# Mutating a minibinder against a bacterial DUF4279 domain-containing protein

The target was a bacterial DUF4279 domain-containing protein.

Target sequence: MSCMFRATGFDFAVDKFLQQSTLIPDSVWHRGEHRLAKRVHEGSGFSMVASQADMSNPQQQVEDAIAFLKANQVELERLQKFSGVERICLDFGIEDRDVAVQCDYFPPELLRLAGNLNIGIEVTRYLQADE

Starting binder: RRLRRLRLYVREDPSAGDNLITVYAPIKGKLIEITMPREVLEALAASAIDVEESDNGNVLVITILVDEEDLEQ

Backbone model:
């Protein structure tokens, strides 16, 4: 689960949105529900896996995310206008690679597709344990 | 025998009906995907040396102590 799509909002009626949607969520949560480790969800939302590519391969994640946006464009247009949605993002999980300088490129097509749908880009960097 | 710290990254909390959780652990320079029952992860979190969230709250980071020999596998 290297690239995750997430839509969240404090007052997001996530079940109503999904009831009429062709989107198939991988996870759904509601404000106040128990989260792991005695934490609670501060808003409601859902997520979908946009890429199963390796976290060392952000280029493949980008290609998969572009395909994800194109395949779901109609429903994502409805999502961006749905009341209560506050944050919509694609979260790219990228591990540190063994290079002196790591550069991860996000092409204009991704930025245009995501921007037109009011979808933000997040990069989540996972640190290796020192040892 | 030597203990060392291992981070478990939880990218996705399961839905209420899901009993399995997938986490990522950095082992030998690679993020390894591990799937376990929810109750197992909750037990690890309860005995963890640290539990924290990413800056945006999306990822839980559970730090546990493990036997160094177990990581050599």
């Amino acid at each position: 689960m290297s690239c995750m799509f997430r839509a969240t909002g404090f007052d997001f009626a996530v079940d109503k949105f999904l009831q009429q949607s062709t989107l198939i969520p991988d996870s759904v949560w509601h404000r106040g529900e128990h989260r792991l480790a005695k934490r609670v969800h501060e808003g409601s939302g859902f997520s979908m896996v946009a890429s199963q590519a390796d976290m060392s391969n952000p280029q493949q994640q980008v290609e998969d995310a572009i395909a994800f946006l194109k395949a779901n464009q109609v429903e994502l247009e409805r999502l961006q206008k749905f009341s209560g949605v506050e944050r919509i993002c694609l979260d790219f999980g990228i591990e540190d690679r063994d290079v002196a300088v790591q550069c991860d490129y996000f092409p204009p097509e991704l930025l245009r597709l995501a921007g037109n749908l009011n979808i933000g880009i997040e990069v989540t960097r996972y640190l290796q344990a020192d040892e | 025998r030597r203990l060392r710290r291992l981070r478990l990254y939880v990218r996705e909390d399961p839905s209420a009906g899901d009993n399995l959780i997938t986490v990522y652990a950095p082992i030998k320079g690679k993020l390894i995907e591990i799937t376990m029952p929810r109750e197992v992860l909750e037990a690890l979190a309860a005995s963890a040396i640290d539990v924290e969230e990413s800056d945006n709250g999306n990822v839980l980071v559970i730090t546990i102590l493990v036997d160094e020999e177990d990581l050599e596998q």

All structures and binding effects described here were computed, and none was measured.

## 1. Positions 13, 30, 38 and 42

The first mutant combined D to S at position 13, K to R at 30, R to Y at 38 and E to I at 42, with about no effect on predicted binding. Binder S13 kept a backbone hydrogen bond to target S27 but gave up the salt bridge to target R35. Binder R30 paired with target D54 and E95 as the lysine had, and both new helix residues still lay against target L36. Added contacts with that leucine may have offset the polar losses. The starting binder remained the working design.

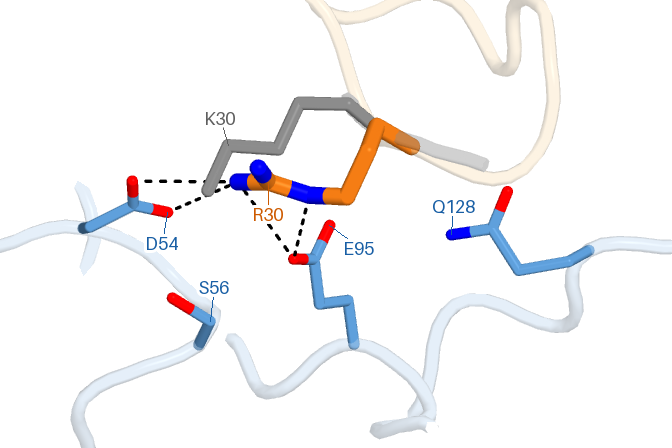
K to R at position 30 near target D54, S56, E95 and Q128, with the old side chain gray, the new one orange and target residues blue. The close-ups each come from a single predicted structure, whose polar contacts are dashed; the text counts only contacts that most of the models share.

## 2. Positions 9, 11, 26 and 51

Swapping Y to W at position 9, R to L at 11, P to A at 26 and V to I at 51 left a weaker predicted binder. Leucine at strand position 11 still touched target Y126, but could not replace arginine's hydrogen bonds or its salt bridge to target D91. Binder W9 lost the hydrogen bond to the target L127 backbone, while binder A26 and I51 only grazed the surface. Any of these losses could have contributed.

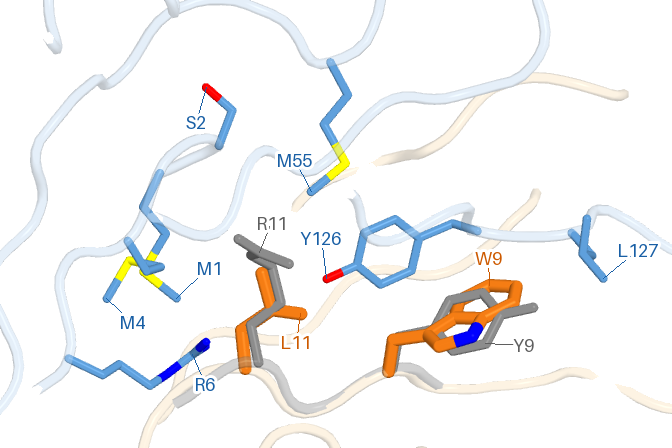
R to L at position 11 and Y to W at 9, with target M1, S2, R6, M55, Y126 and L127.

## 3. Position 5

The mutant with R to T at position 5 was predicted to engage the target about as strongly as the working design. The arginine had only brushed target A129 and E131, and threonine made no lasting contact, so there was probably little to lose. The mutation was not kept.

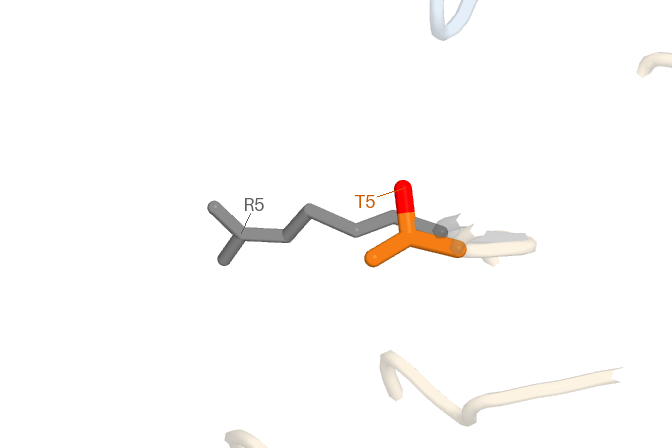
R to T at position 5, with no target residue near enough to draw.

## 4. Position 57

With G to A at position 57, the modelled interaction was favoured. Both residues made the same backbone hydrogen bond to target R35. Elsewhere, binder E12 gained salt bridges to target R35 and R39, and binder D13 to target R6, while binder R11 lost some contacts. Alanine allows fewer backbone conformations than glycine, so it may have steadied its loop. This mutant became the working design.

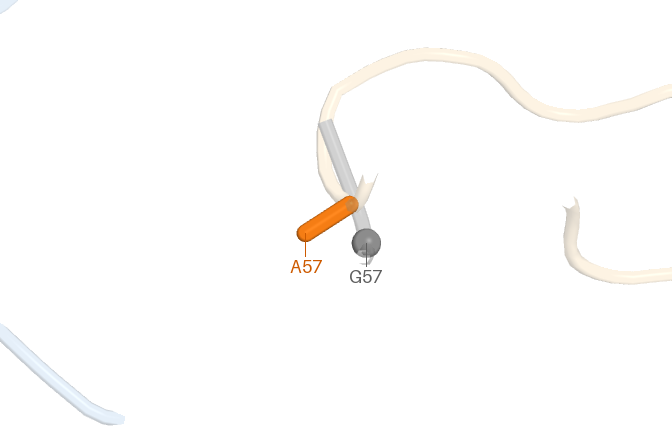
G to A at position 57, with no target residue near enough to draw.

## 5. Positions 14 and 38

The computed outcome of P to M at position 14 and R to L at 38 was essentially no change. Binder M14 traded a backbone hydrogen bond to target S27 for nonpolar contact with target M1 and M4. Binder R38 had only skimmed target H34 to L36, and leucine found no steady partner. Neither mutation was kept.

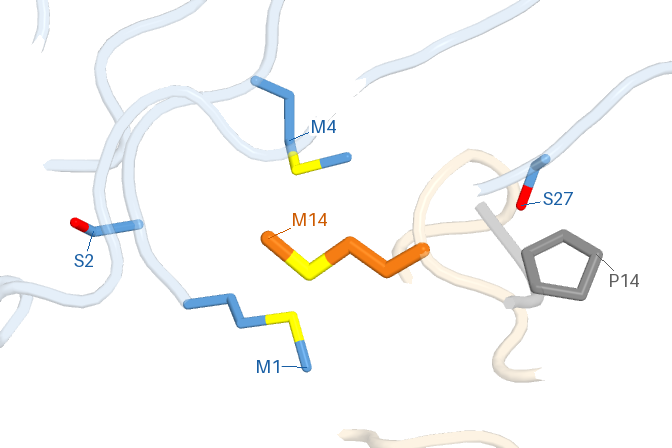
P to M at position 14 near target M1, S2, M4 and S27, with the old binder overlaid on the new pose.

## 6. Positions 30 and 59

After K to H at position 30 and V to Y at 59, the interface was predicted to be less stable. Histidine lost the lysine's faint contact with target E95 and Q128. Binder Y59 still met target Y126 and also reached target T124 and D91, but binder T22 and Y24 let go of target M1. The larger ring may have disturbed the fit, though it was not tested alone.

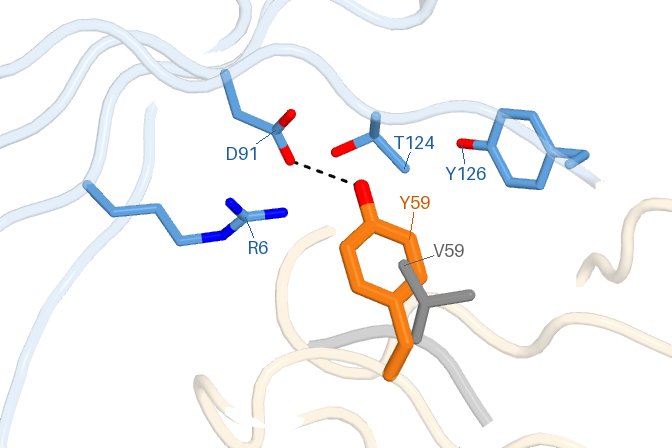
V to Y at position 59, with target R6, D91, T124 and Y126.

## 7. Positions 7, 26, 53 and 56

Introduced together, R to G at position 7, P to I at 26, E to D at 53 and N to F at 56 impaired predicted binding. Glycine removed a salt bridge to target D130, and phenylalanine replaced hydrogen bonds to target D91 and T124 with contact to target R87. Binder I26 reached target Y126 and binder D53 paired with target R35. However, the binder shifted on the target, and the salt bridges gained in mutant 4 disappeared.

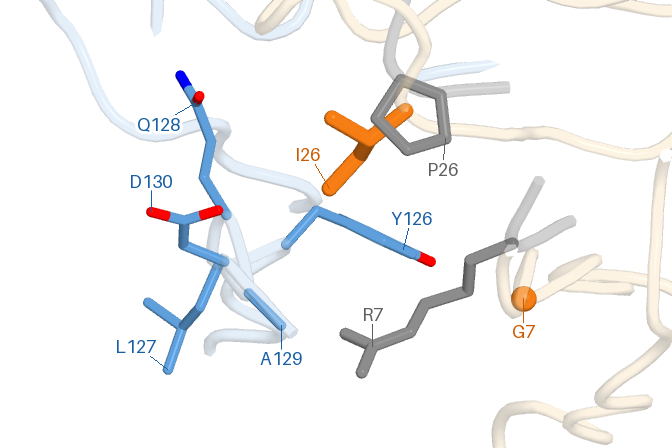
P to I at position 26 and R to G at 7, beside target Y126 through D130.

## 8. Positions 9, 30, 33 and 57

Swapping Y to L at position 9, K to N at 30, E to W at 33 and A to E at 57 gave a weaker binder in the model. Binder L9 stayed against target Y126 but had no hydroxyl for the target L127 backbone. Binder W33 lost the hydrogen bond to the target M1 backbone, and position 30 remained marginal. A new salt bridge from binder E57 to target R35 apparently did not compensate.

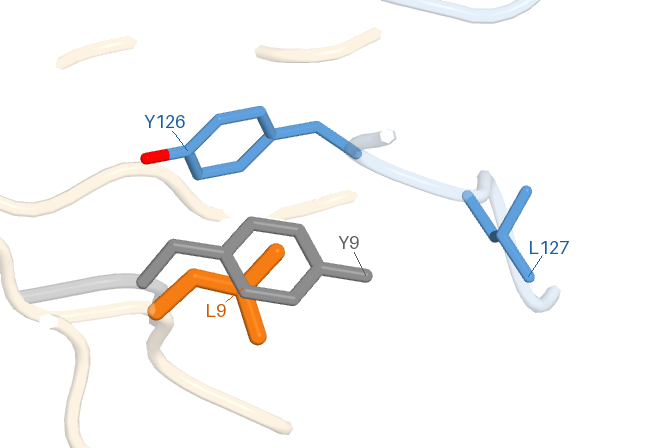
Y to L at position 9, with target Y126 and L127.

## 9. Positions 14 and 22

The mutant with P to A at position 14 and T to N at 22 was predicted to engage the target more strongly than the working design. Binder A14 settled against target M1 and M4 instead of bonding to target S27, and binder N22 kept threonine's contact with target M1. Nearby, binder E12 gained a hydrogen bond to the target L36 backbone and binder D13 met target W29. Methionine at 14 had touched the same residues as alanine without a gain, so that contact alone did not explain the result. Both mutations were carried forward.

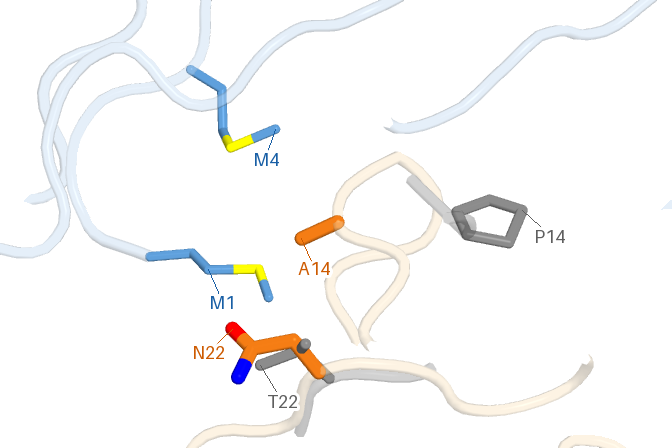
P to A at position 14 and T to N at 22 near target M1 and M4, with the old binder overlaid on the new pose.

## 10. Position 59

With V to T at position 59, the modelled interaction was disfavoured. Valine had rested against target Y126, whereas threonine hardly reached it or target T124. The two side chains have nearly the same shape, with a hydroxyl replacing a methyl, which suggested that this spot beside the aromatic ring needed a nonpolar surface.

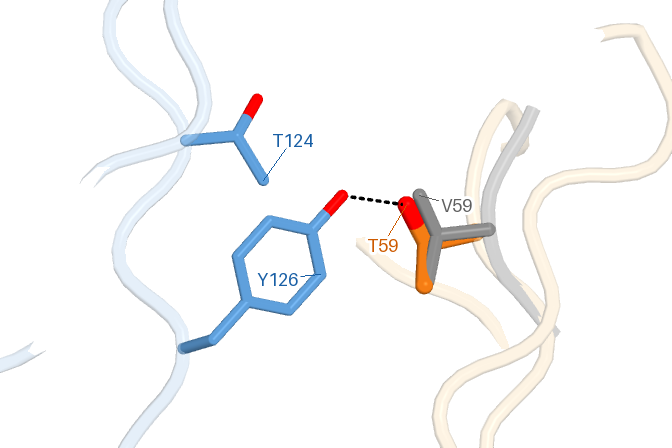
V to T at position 59, with target T124 and Y126.

## 11. Positions 41 and 59

The computed outcome of L to I at position 41 with V to T at 59 was a loss. Binder I41 contacted target L36 as the leucine had, while binder T59 again drew away from target Y126. The threonine had been unfavourable by itself, making it the likelier cause.

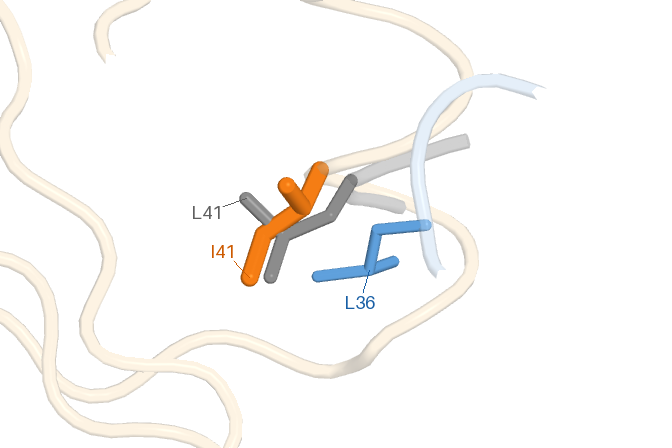
L to I at position 41, with target L36.

## 12. Positions 15, 20, 41 and 45

After S to V at position 15, L to R at 20, L to I at 41 and A to I at 45, the interface was predicted to be more stable. Binder V15 leaned on target S27 in place of a backbone hydrogen bond, and position 20 stayed clear of the target. Binder A45 had scarcely reached target A37, but isoleucine there joined binder I41 against target L36. Fuller nonpolar cover of that leucine was a plausible reason, although no mutation was isolated. All four entered the working design.

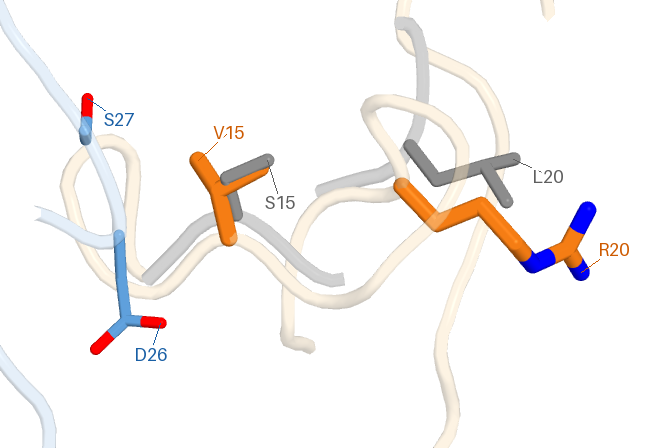
S to V at position 15 and L to R at 20, with target D26 and S27.

## 13. Positions 15, 33, 38 and 58

Introduced together, V to Q at position 15, E to K at 33, R to L at 38 and N to D at 58 severely impaired predicted binding. Binder Q15 loosened from target S27, and binder L38 left target L36. Binder K33 lost the hydrogen bond to the target M1 backbone, as did binder R11. Binder D58 gained salt bridges to target R6 and R35, so new charge pairs were no guarantee of a better overall fit.

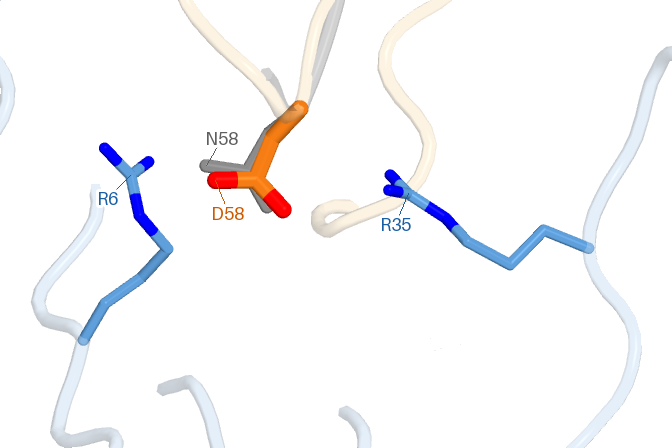
N to D at position 58, with target R6 and R35.

## 14. Positions 13, 22, 29 and 58

Swapping D to F at position 13, N to W at 22, G to N at 29 and N to Q at 58 left a much weaker predicted binder. Binder F13 spread across target R6, W29, R35 and H41, but had no charge to pair with R6. Binder W22 kept contact with target M1, binder Q58 added a hydrogen bond to target R6, and position 29 stayed peripheral. The missing salt bridge, the added bulk or the loss of a loop glycine could each have mattered.

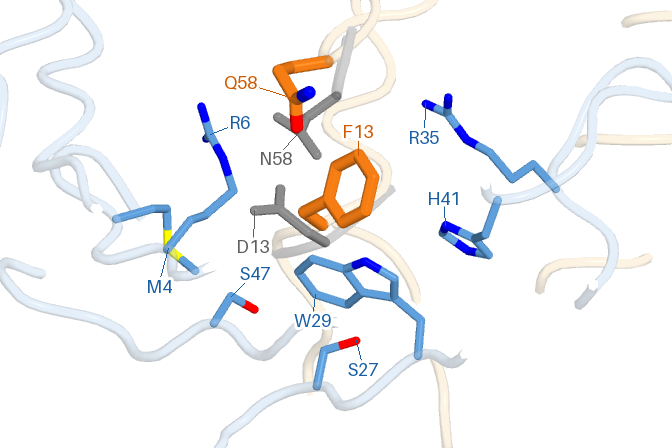
D to F at position 13 and N to Q at 58, with target R6, W29, R35, H41 and S47.

## 15. Positions 42 and 59

The mutant with E to L at position 42 and V to K at 59 was predicted to engage the target far less strongly than the working design. Binder L42 made firmer contact with target L36. Binder K59 formed salt bridges to target D91 and E122, but abandoned target Y126 and sat near the like charge of target R6. Binder R11 also lost its packing against target M55 and Y126. This fitted a preference for a small nonpolar residue at 59, though position 42 could not be excluded.

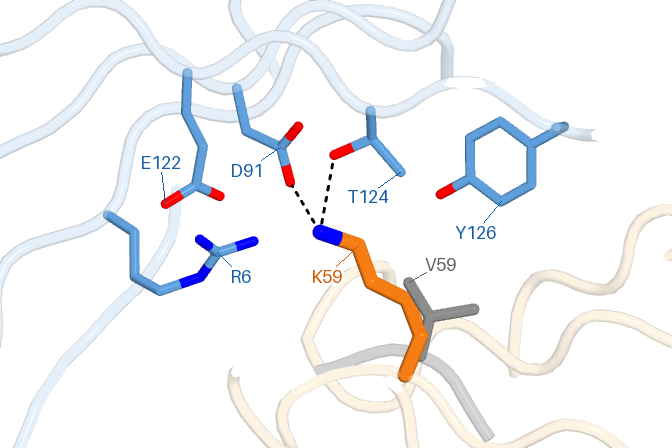
V to K at position 59, with target R6, D91, E122, T124 and Y126.

## 16. Position 53

With E to V at position 53, the modelled interaction was disfavoured. Glutamate had lain against target R39, which valine hardly reached, and binder N56 lost its hydrogen bonds to target D91 and T124. A long acidic side chain probably suited that arginine, consistent with the shorter aspartate appearing in unfavourable mutant 7.

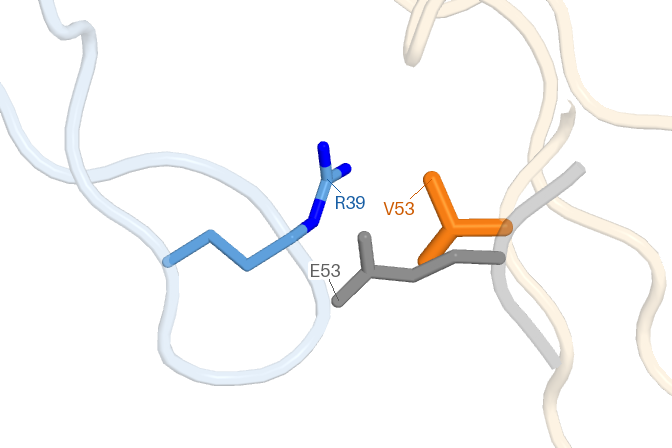
E to V at position 53, with target R39.

## 17. Position 38

The computed outcome of R to A at position 38 was about no change. Alanine gave up most of the contact with target L36, but binder E42 met that leucine and bonded to the target A37 backbone, perhaps compensating. The working design kept its arginine.

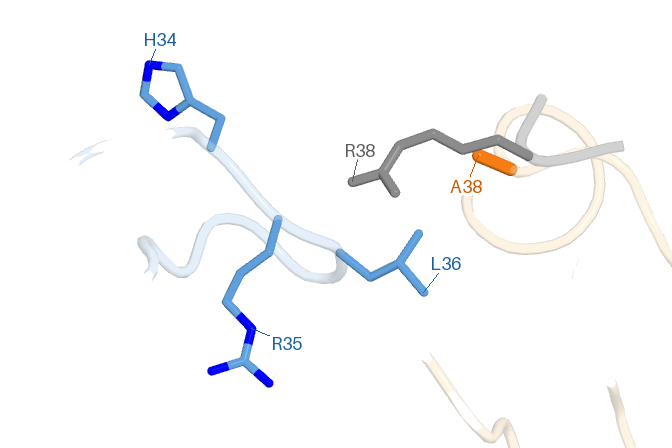
R to A at position 38, with target H34, R35 and L36.

## 18. Position 21

After I to V at position 21, the interface was predicted to be less stable. Isoleucine had only brushed target L36, so losing that contact explained little. Binder R11, V15 and L31 also lost contacts, hinting that the extra methyl had helped position the binder's strands. The mutation was dropped.

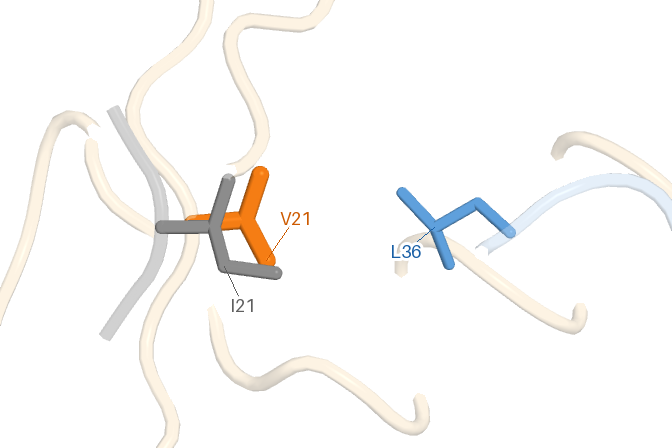
I to V at position 21, with target L36.

## The final design and what the target favoured

Mutant 12 was the best overall, with far better predicted binding than the start. It carried G to A at position 57, P to A at 14, T to N at 22, S to V at 15, L to R at 20, L to I at 41 and A to I at 45.

Final binder: RRLRRLRLYVREDAVAGDNRINVYAPIKGKLIEITMPREVIEALIASAIDVEESDNANVLVITILVDEEDLEQ

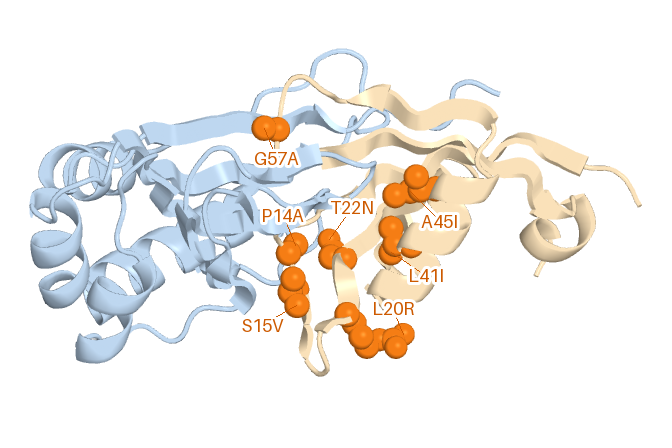
The final complex, with the target pale blue, the binder pale orange and side chains that differ from the start as orange spheres.

The predictions favoured nonpolar cover in two places. Target Y126 was met by binder Y9, R11, L31 and a compact V59, with the tyrosine and arginine also bonding to the target backbone. Target L36 was met by the binder's helix, through aliphatic I41 and I45. Binder position 38 tolerated alanine, and position 5 tolerated threonine.

Around these patches, the favoured design placed acidic binder E12, D13 and E53 against the basic surface of target R6, R35 and R39. Binder N56 hydrogen-bonded to target D91 and T124, and binder Y24 and E33 to the target M1 backbone. In the binder, alanine was preferred to glycine at 57, and isoleucine to valine at 21.

The predictions argued against polar, charged or bulky residues at binder position 59, and against shortening binder E53. Combinations that removed the polar groups of binder Y9, R11, E33 or N56 also fared poorly, even when they added a salt bridge elsewhere.